The target was arsenate reductase from Alteromonadales, and the binder was a nanobody, with residues numbered sequentially along each chain.

Target sequence: MTTLYGIKNCDTIKKARKWLEQHNIPFTFHDYRTDGLDTAWLAERIDELGIEALVNKRGTTYRQLGEAQKVAIENQNKQETLELLIAMPAMIKRPLLRYQDKSYLGFKADQYASLFNAN

Starting nanobody sequence: QVQLQESGGGLVQPGGSLRLSCAASGLTVSIHLIGWFRQAPGKEREFVAMINGFRGTTDYADSVKGRFTISRDNGKNTVYLQMDSLKPEDTAVYYCAAGPADTEGYRLEKEYLSWGQGTQVTVSS

Predicted starting complex, target first:
């Protein structure tokens, strides 16, 4: 099962969806804002990928956080980071591809080609 | 587990006031989008008010502007809806709802992923 996670109307999401469609890869798209964001699922992604890899620090949402919230993320406080990401999914790096029980962050066409052609 | 529990509903005469409370657990109201919706008998559920904790914004349906005020108490993790100058057309079940704070669609039910059970407000003489 192939699932692409992110936020609808994001440029990198559109590129990833277009690539999968053009290469006839069946997939489901999961929009964090409208399809839900399960706390246990996200906690597993933090365990798998780490807070540093998973958190998008370059967007306006991260920059608008209070100092204590930024410190909690920098200190890798799992519980507070979970709460912040649930409340503001724009801080989850996107797309997140789930394929064969593994997660992949970001969209690069050569990476996707390697993942799906090798199978 | 996210839980939202409304309270403060009841029977009130036209022109009266009520204060609804939405106590939250499993999420932090100060960083979430919290909305109030209502459903009158035979009508679709409609947007009433929202408070966006992260963006620091509020908004109201035109029908309640100037009469209703949304606020929060972060220490109690609770959102309030102060309803003044109540009219018979305000009679409805009022629902508290929560969703992601980084949405633009806060008037749409689908943007809210957690809902309370509702509290009845009846405005009648």
């Amino acid at each position: 099962m192939t699932t692409l996670y992110g936020i609808k109307n994001c440029d990198t999401i559109k590129k990833a969806r277009k690539w999968l469609e053009q290469h006839n890869i069946p997939f489901t798209f999961h929009d964090y804002r409208t399809d839900g964001l399960d706390t246990a699922w996200l906690a597993e992604r933090i365990d798998e990928l780490g807070i540093e890899a998973l958190v998008n620090k370059r967007g306006t949402t991260y920059r608008q956080l209070g100092e204590a919230q930024k410190v909690a993320i920098e200190n890798q406080n799992k519980q507070e980071t979970l709460e912040l990401l649930i409340a503001m999914p724009a801080m989850i790096k996107r797309p997140l591809l789930r394929y064969q029980d593994k997660s992949y962050l970001g969209f690069k066409a050569d990476q996707y080609a390697s993942l799906f052609n090798a199978n | 587990q996210v839980q939202l529990q409304e309270s403060g509903g009841g029977l009130v005469q036209p022109g009266g006031s009520l204060r609804l409370s939405c106590a939250a657990s499993g999420l932090t109201v100060s960083i979430h989008l919290i909305g109030w919706f209502r459903q009158a008998p035979g009508k679709e559920r409609e947007f009433v008010a929202m408070i966006n904790g992260f963006r620091g914004t509020t908004d109201y349906a035109d029908s309640v502007k100037g009469r209703f005020t949304i606020s929060r108490d972060n220490g109690k993790n609770t959102v309030y809806l102060q309803m003044d100058s109540l009219k018979p057309e305000d009679t409805a079940v009022y629902y508290c709802a929560a969703g992601p704070a980084d949405t633009e669609g806060y008037r749409l039910e689908k943007e809210y992923l957690s809902w309370g059970q509702g509290t009845q407000v009846t405005v009648s003489s």

Every structure and every effect on binding reported here was computed, taken from a structure prediction model's assessment of the interface, and none was measured.

Step 1 made the change D102G in the third hypervariable loop (CDR3) of the nanobody. It ranked far worse than the best design so far, at this point the starting design, which was kept. Asp102 had formed a salt bridge with the target's Arg33, a hydrogen bond from its own backbone to the same arginine, a side-chain hydrogen bond to the backbone of Ala90, and a contact with Met88. With Gly102 the model found no reliable placement for the residue. Glycine has no side chain to carry the negative charge, which probably explains much of the loss.

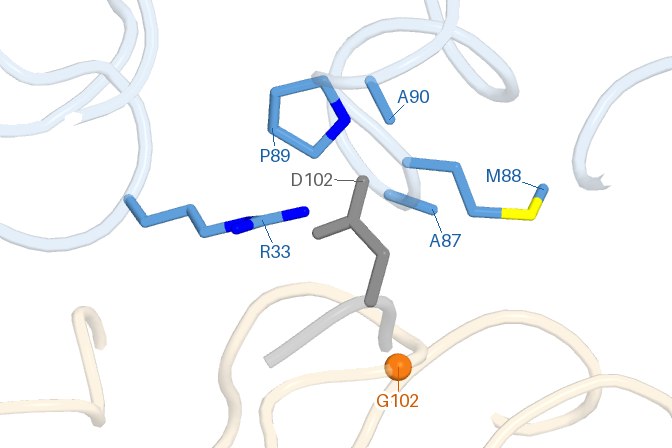
Close-up of D102G, laid onto the earlier design's pose, with the old side chain in gray, the new residue in orange and target residues Arg33, Ala87, Met88, Pro89 and Ala90 in blue. The close-ups each come from a single predicted structure, whose polar contacts are dashed; some don't hold up in repeat predictions, and the text doesn't count them.

Step 2 tested I31F in the first hypervariable loop (CDR1), and it brought a large predicted loss, so the best design so far was unchanged. Ile31 had rested against Glu83, Leu84 and Ala87 on a helix of the target. Phe31 was not placed with confidence. A flat aromatic ring is bulkier than isoleucine's branched chain, and the space beside this helix may be too small for it.

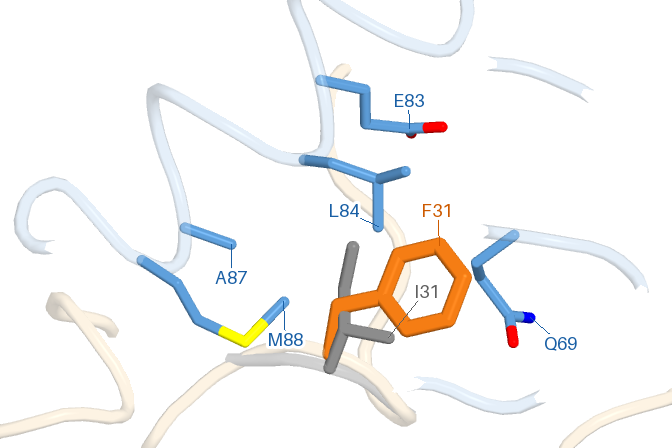
Close-up of I31F, with target residues Gln69, Glu83, Leu84, Ala87 and Met88.

Step 3 turned to the second hypervariable loop (CDR2) with F54W, which was a poorer predicted binder than the best design so far and was not kept. Phe54 had sat among the target's Thr61, Gln64, Leu65 and Met88. Trp54 still touched Thr61, Gln64 and Met88 but lost Leu65. The larger double ring seems to have fitted this pocket less well.

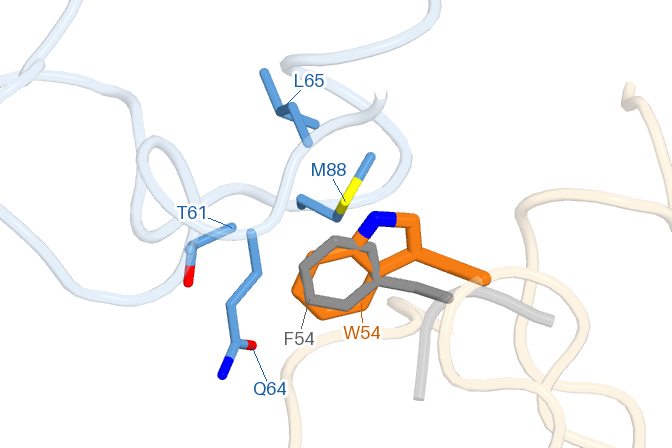
Close-up of F54W, with target residues Thr61, Gln64, Leu65 and Met88.

Step 4 returned to CDR3 with D102M. The change was predicted to destabilize the complex strongly, and the best design so far stayed in place. Asp102 had its salt bridge with Arg33 and its hydrogen bonds to Arg33 and Ala90 to lose, and the model gave no dependable position for Met102. Methionine is long enough to reach the target, but it is uncharged, so it could not replace the salt bridge.

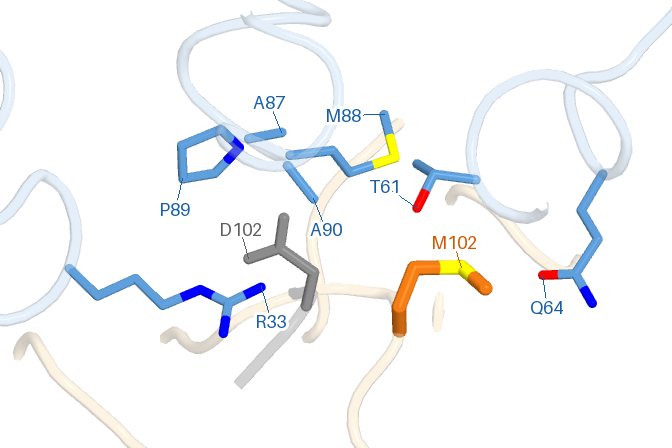
Close-up of D102M, with target residues Arg33, Thr61, Gln64, Ala87, Met88, Pro89 and Ala90.

Step 5 combined two neighboring CDR3 changes, P100Q and A101R. Together they ranked far worse, and neither was carried forward. Pro100 had lain against the target's Arg33 and Pro89, while Ala101 had paired backbone to backbone with Ala87. Neither new residue was placed reliably. A long, charged arginine may have been hard to fit where a small alanine had been, but the pairing leaves the share of each change unknown.

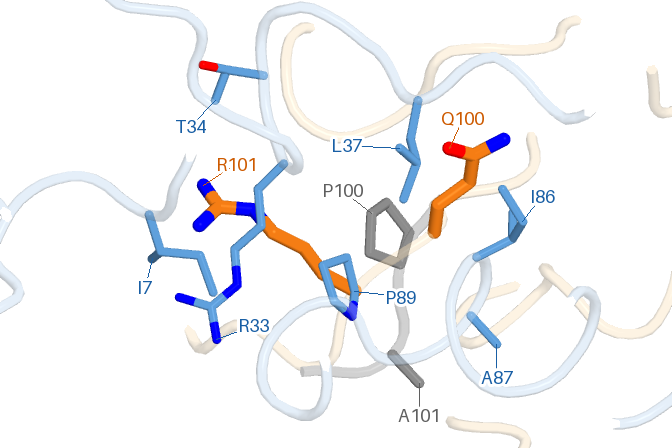
Close-up of P100Q and A101R, laid onto the earlier design's pose, with target residues Ile7, Arg33, Thr34, Leu37, Ile86, Ala87 and Pro89.

Step 6 tried F54I in CDR2, and it was predicted to weaken binding, so Phe54 remained. Where Phe54 had touched Thr61, Gln64, Leu65 and Met88, Ile54 kept only Met88. Isoleucine is greasy but smaller than phenylalanine and has no ring, which probably left it too short of surface to cover this patch.

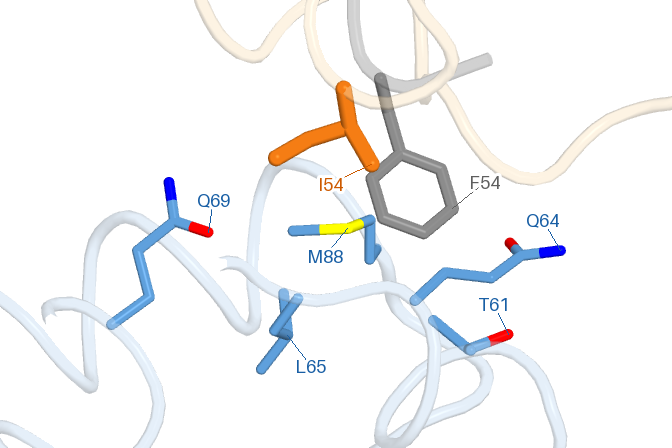
Close-up of F54I, with target residues Thr61, Gln64, Leu65, Gln69 and Met88.

Step 7 made the change A101S in CDR3. It ranked better than the best design so far and took its place. The backbone pairing between residue 101 and the target's Ala87 was preserved, and the serine side chain added a hydrogen bond to the backbone of Ala87. Serine is only slightly larger than alanine, so it likely brought its polar hydroxyl without crowding the site.

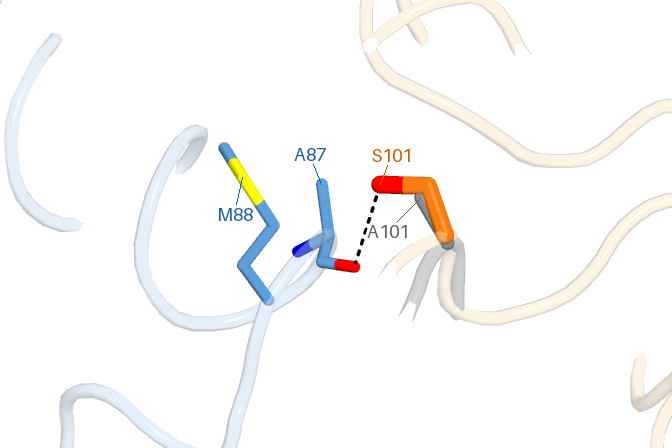
Close-up of A101S, with target residues Ala87 and Met88.

Step 8 made the change I31V in CDR1, on the design now carrying Ser101. The result was a predicted loss, and Ile31 was retained. In this design Ile31 touched the target's Leu84 and Ala87, whereas Val31 reached only Ala87. Valine is shorter than isoleucine, which fits the lost contact with Leu84.

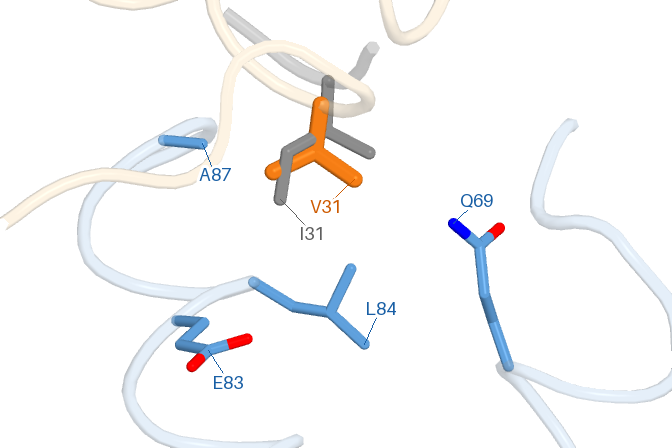
Close-up of I31V, with target residues Gln69, Glu83, Leu84 and Ala87.

Step 9 paired I31P in CDR1 with L113F in CDR3. The double variant was a far poorer predicted binder, and the best design so far stood. Pro31 kept Ala87 but lost Leu84, and Phe113 kept Gly36 but lost Thr34. The backbone hydrogen bond from Asp102 to Arg33 also disappeared, although Asp102 itself was unaltered. The contacts do not show which change did more harm.

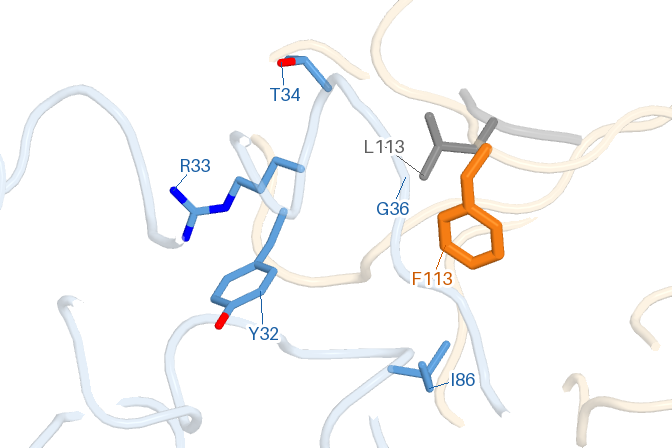
Close-up of L113F, with target residues Tyr32, Arg33, Thr34, Gly36 and Ile86.

Step 10 joined P100G and D102E, both in CDR3. The pair was predicted to destabilize the complex severely and was dropped. Pro100 had touched Arg33 and Pro89, and Asp102 had supplied the salt bridge to Arg33 and the hydrogen bonds to Arg33 and Ala90. Neither replacement was placed with confidence. Glutamate keeps the negative charge on a longer side chain, so charge alone was evidently not enough here, but the simultaneous loss of Pro100 prevents a verdict on glutamate itself.

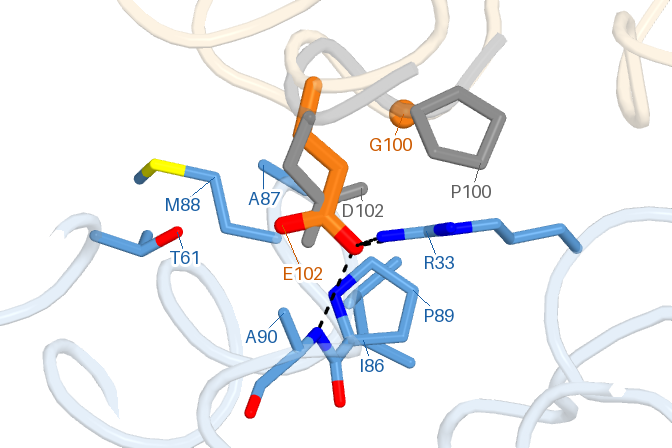
Close-up of P100G and D102E, with target residues Arg33, Thr61, Ile86, Ala87, Met88, Pro89 and Ala90.

Step 11 changed the same aspartate alone, as D102L, and it ranked far worse than the best design so far, which kept Asp102. The salt bridge with Arg33 and the hydrogen bonds to Arg33 and Ala90 were again what was at stake, and Leu102 had no trustworthy position in the model. Leucine can offer greasy contact, for instance to Met88, but no charge to answer the arginine.

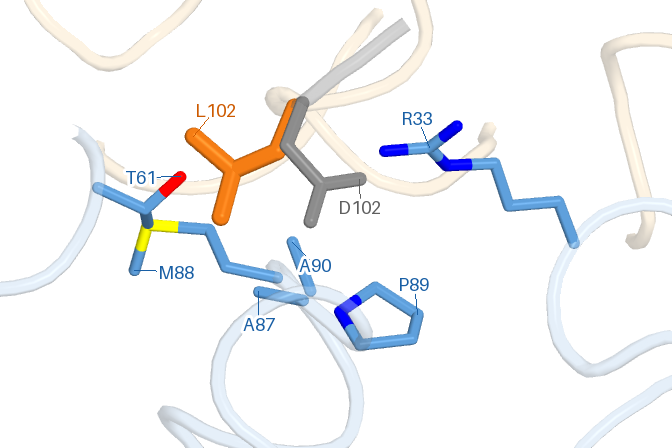
Close-up of D102L, laid onto the earlier design's pose, with target residues Arg33, Thr61, Ala87, Met88, Pro89 and Ala90.

Step 12 made the change S101L in CDR3, with a large predicted loss, and Ser101 stayed. Ser101 had held Ala87 through both its backbone and its side chain. Leu101 could not be placed reliably. Leucine is bulkier than serine and its side chain cannot form hydrogen bonds, so either property could account for the drop.

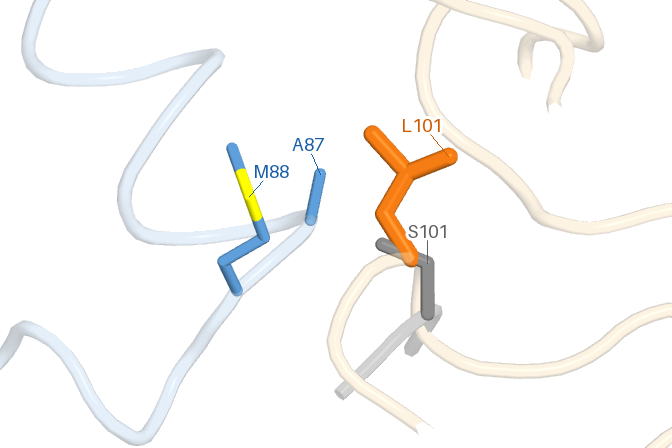
Close-up of S101L, with target residues Ala87 and Met88.

Step 13 made the change E111Y, near the end of CDR3. It was predicted to strengthen binding and became the best design so far. Glu111 had made only marginal contact with the target's Arg33 and Thr34, while Tyr111 lay firmly against both, and the neighboring Lys110 gained a contact with Thr34. The likely benefit is the broad aromatic ring, which offers more surface than glutamate.

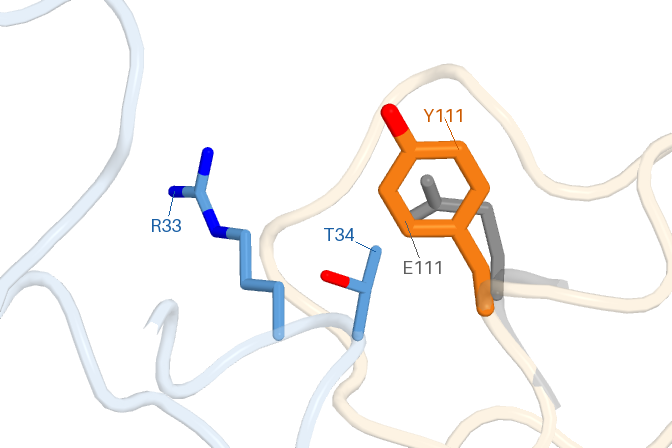
Close-up of E111Y, with target residues Arg33 and Thr34.

Step 14 tested L113H in CDR3 and left the ranking essentially level, so Leu113 was kept. Leu113 had touched Arg33, Thr34 and Gly36. His113 held on to Thr34 and Gly36 and exchanged its packing against Arg33 for a side-chain hydrogen bond to that residue's backbone. Elsewhere, Thr28 of the binder gained a hydrogen bond to the target's Glu83. The polar gains may simply have offset the lost greasy contact.

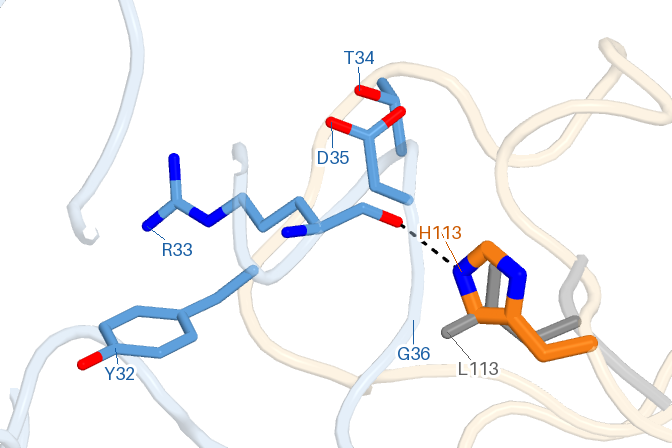
Close-up of L113H, with target residues Tyr32, Arg33, Thr34, Asp35 and Gly36.

Step 15 combined S101G with Y111E, both in CDR3. The two together ranked far worse, and the best design so far kept Ser101 and Tyr111. Gly101 retained the backbone pairing with Ala87 but lost the side-chain hydrogen bond, and Glu111 had no stable contact with the target. Phe54 also lost Leu65, and Lys110 lost Thr34. Both changes removed useful side-chain contact, and their effects cannot be separated.

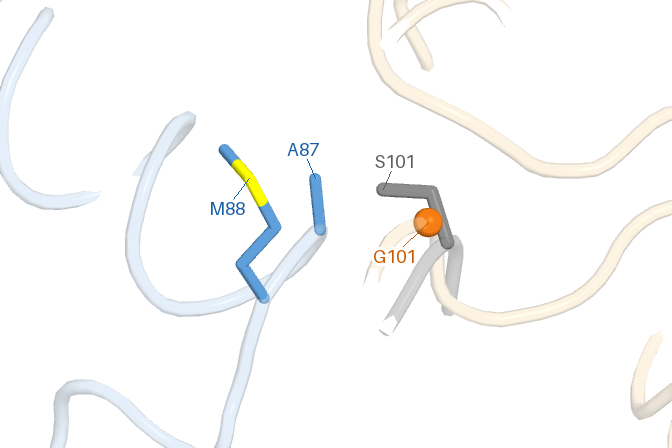
Close-up of S101G, with target residues Ala87 and Met88.

Step 16 made two adjacent CDR1 changes, I31L and H32F. The pair was a better predicted binder and was carried forward. Leu31 kept Glu83 and Leu84 but gave up Ala87, which His32 had already been touching. Phe32 held Ala87 and added Glu83 and Ile86. Thr28 gained hydrogen bonds to Glu83 through both its backbone and its side chain. Phenylalanine's greasy ring probably suits Ile86 and Ala87, though the gain belongs to the pair as tested.

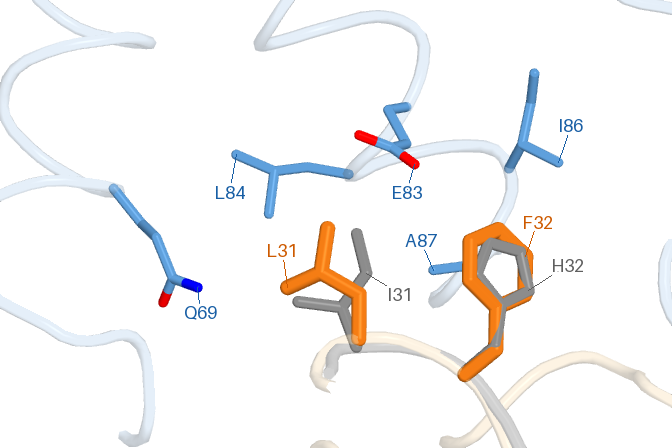
Close-up of I31L and H32F, with target residues Gln69, Glu83, Leu84, Ile86 and Ala87.

The design from step 16 was the best overall. It carried I31L, H32F, A101S and E111Y, and ranked far better than the starting design.

Final nanobody sequence: QVQLQESGGGLVQPGGSLRLSCAASGLTVSLFLIGWFRQAPGKEREFVAMINGFRGTTDYADSVKGRFTISRDNGKNTVYLQMDSLKPEDTAVYYCAAGPSDTEGYRLEKYYLSWGQGTQVTVSS

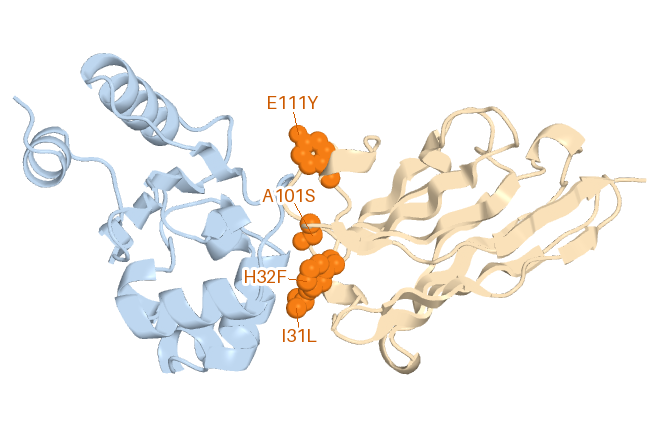
The whole final complex, with the target in pale blue, the nanobody in pale orange and the side chains that differ from the start as orange spheres.

For this target, the predictions favored an interface centered on CDR3. Position 102 called for aspartate, which meets the positive charge of Arg33 and also bonds to Ala90; glycine, methionine and leucine each caused a large predicted loss, and glutamate was seen only alongside P100G. Position 101, against Ala87, favored a small side chain with a hydroxyl: serine ranked above alanine, and leucine far below serine. Arginine and glycine fared badly there too, but only in pairs. Proline at 100 is best left alone, although it was never tested by itself. At 111, beside Arg33 and Thr34, tyrosine was preferred to glutamate. At 113, leucine and histidine were about equal, and phenylalanine appeared only with I31P.

The other loops called for greasy side chains of the right size. Position 54 favored phenylalanine over both the larger tryptophan and the smaller isoleucine, to cover Gln64, Leu65 and Met88. Position 31, beside Glu83 and Leu84, favored a mid-sized aliphatic residue: valine was weaker than isoleucine and phenylalanine much weaker, while leucine did well together with Phe32. That phenylalanine, against Ile86 and Ala87, looks promising but was not tested alone. The predictions advise against removing the charge at 102, placing bulk at 101, or putting an aromatic ring at 31.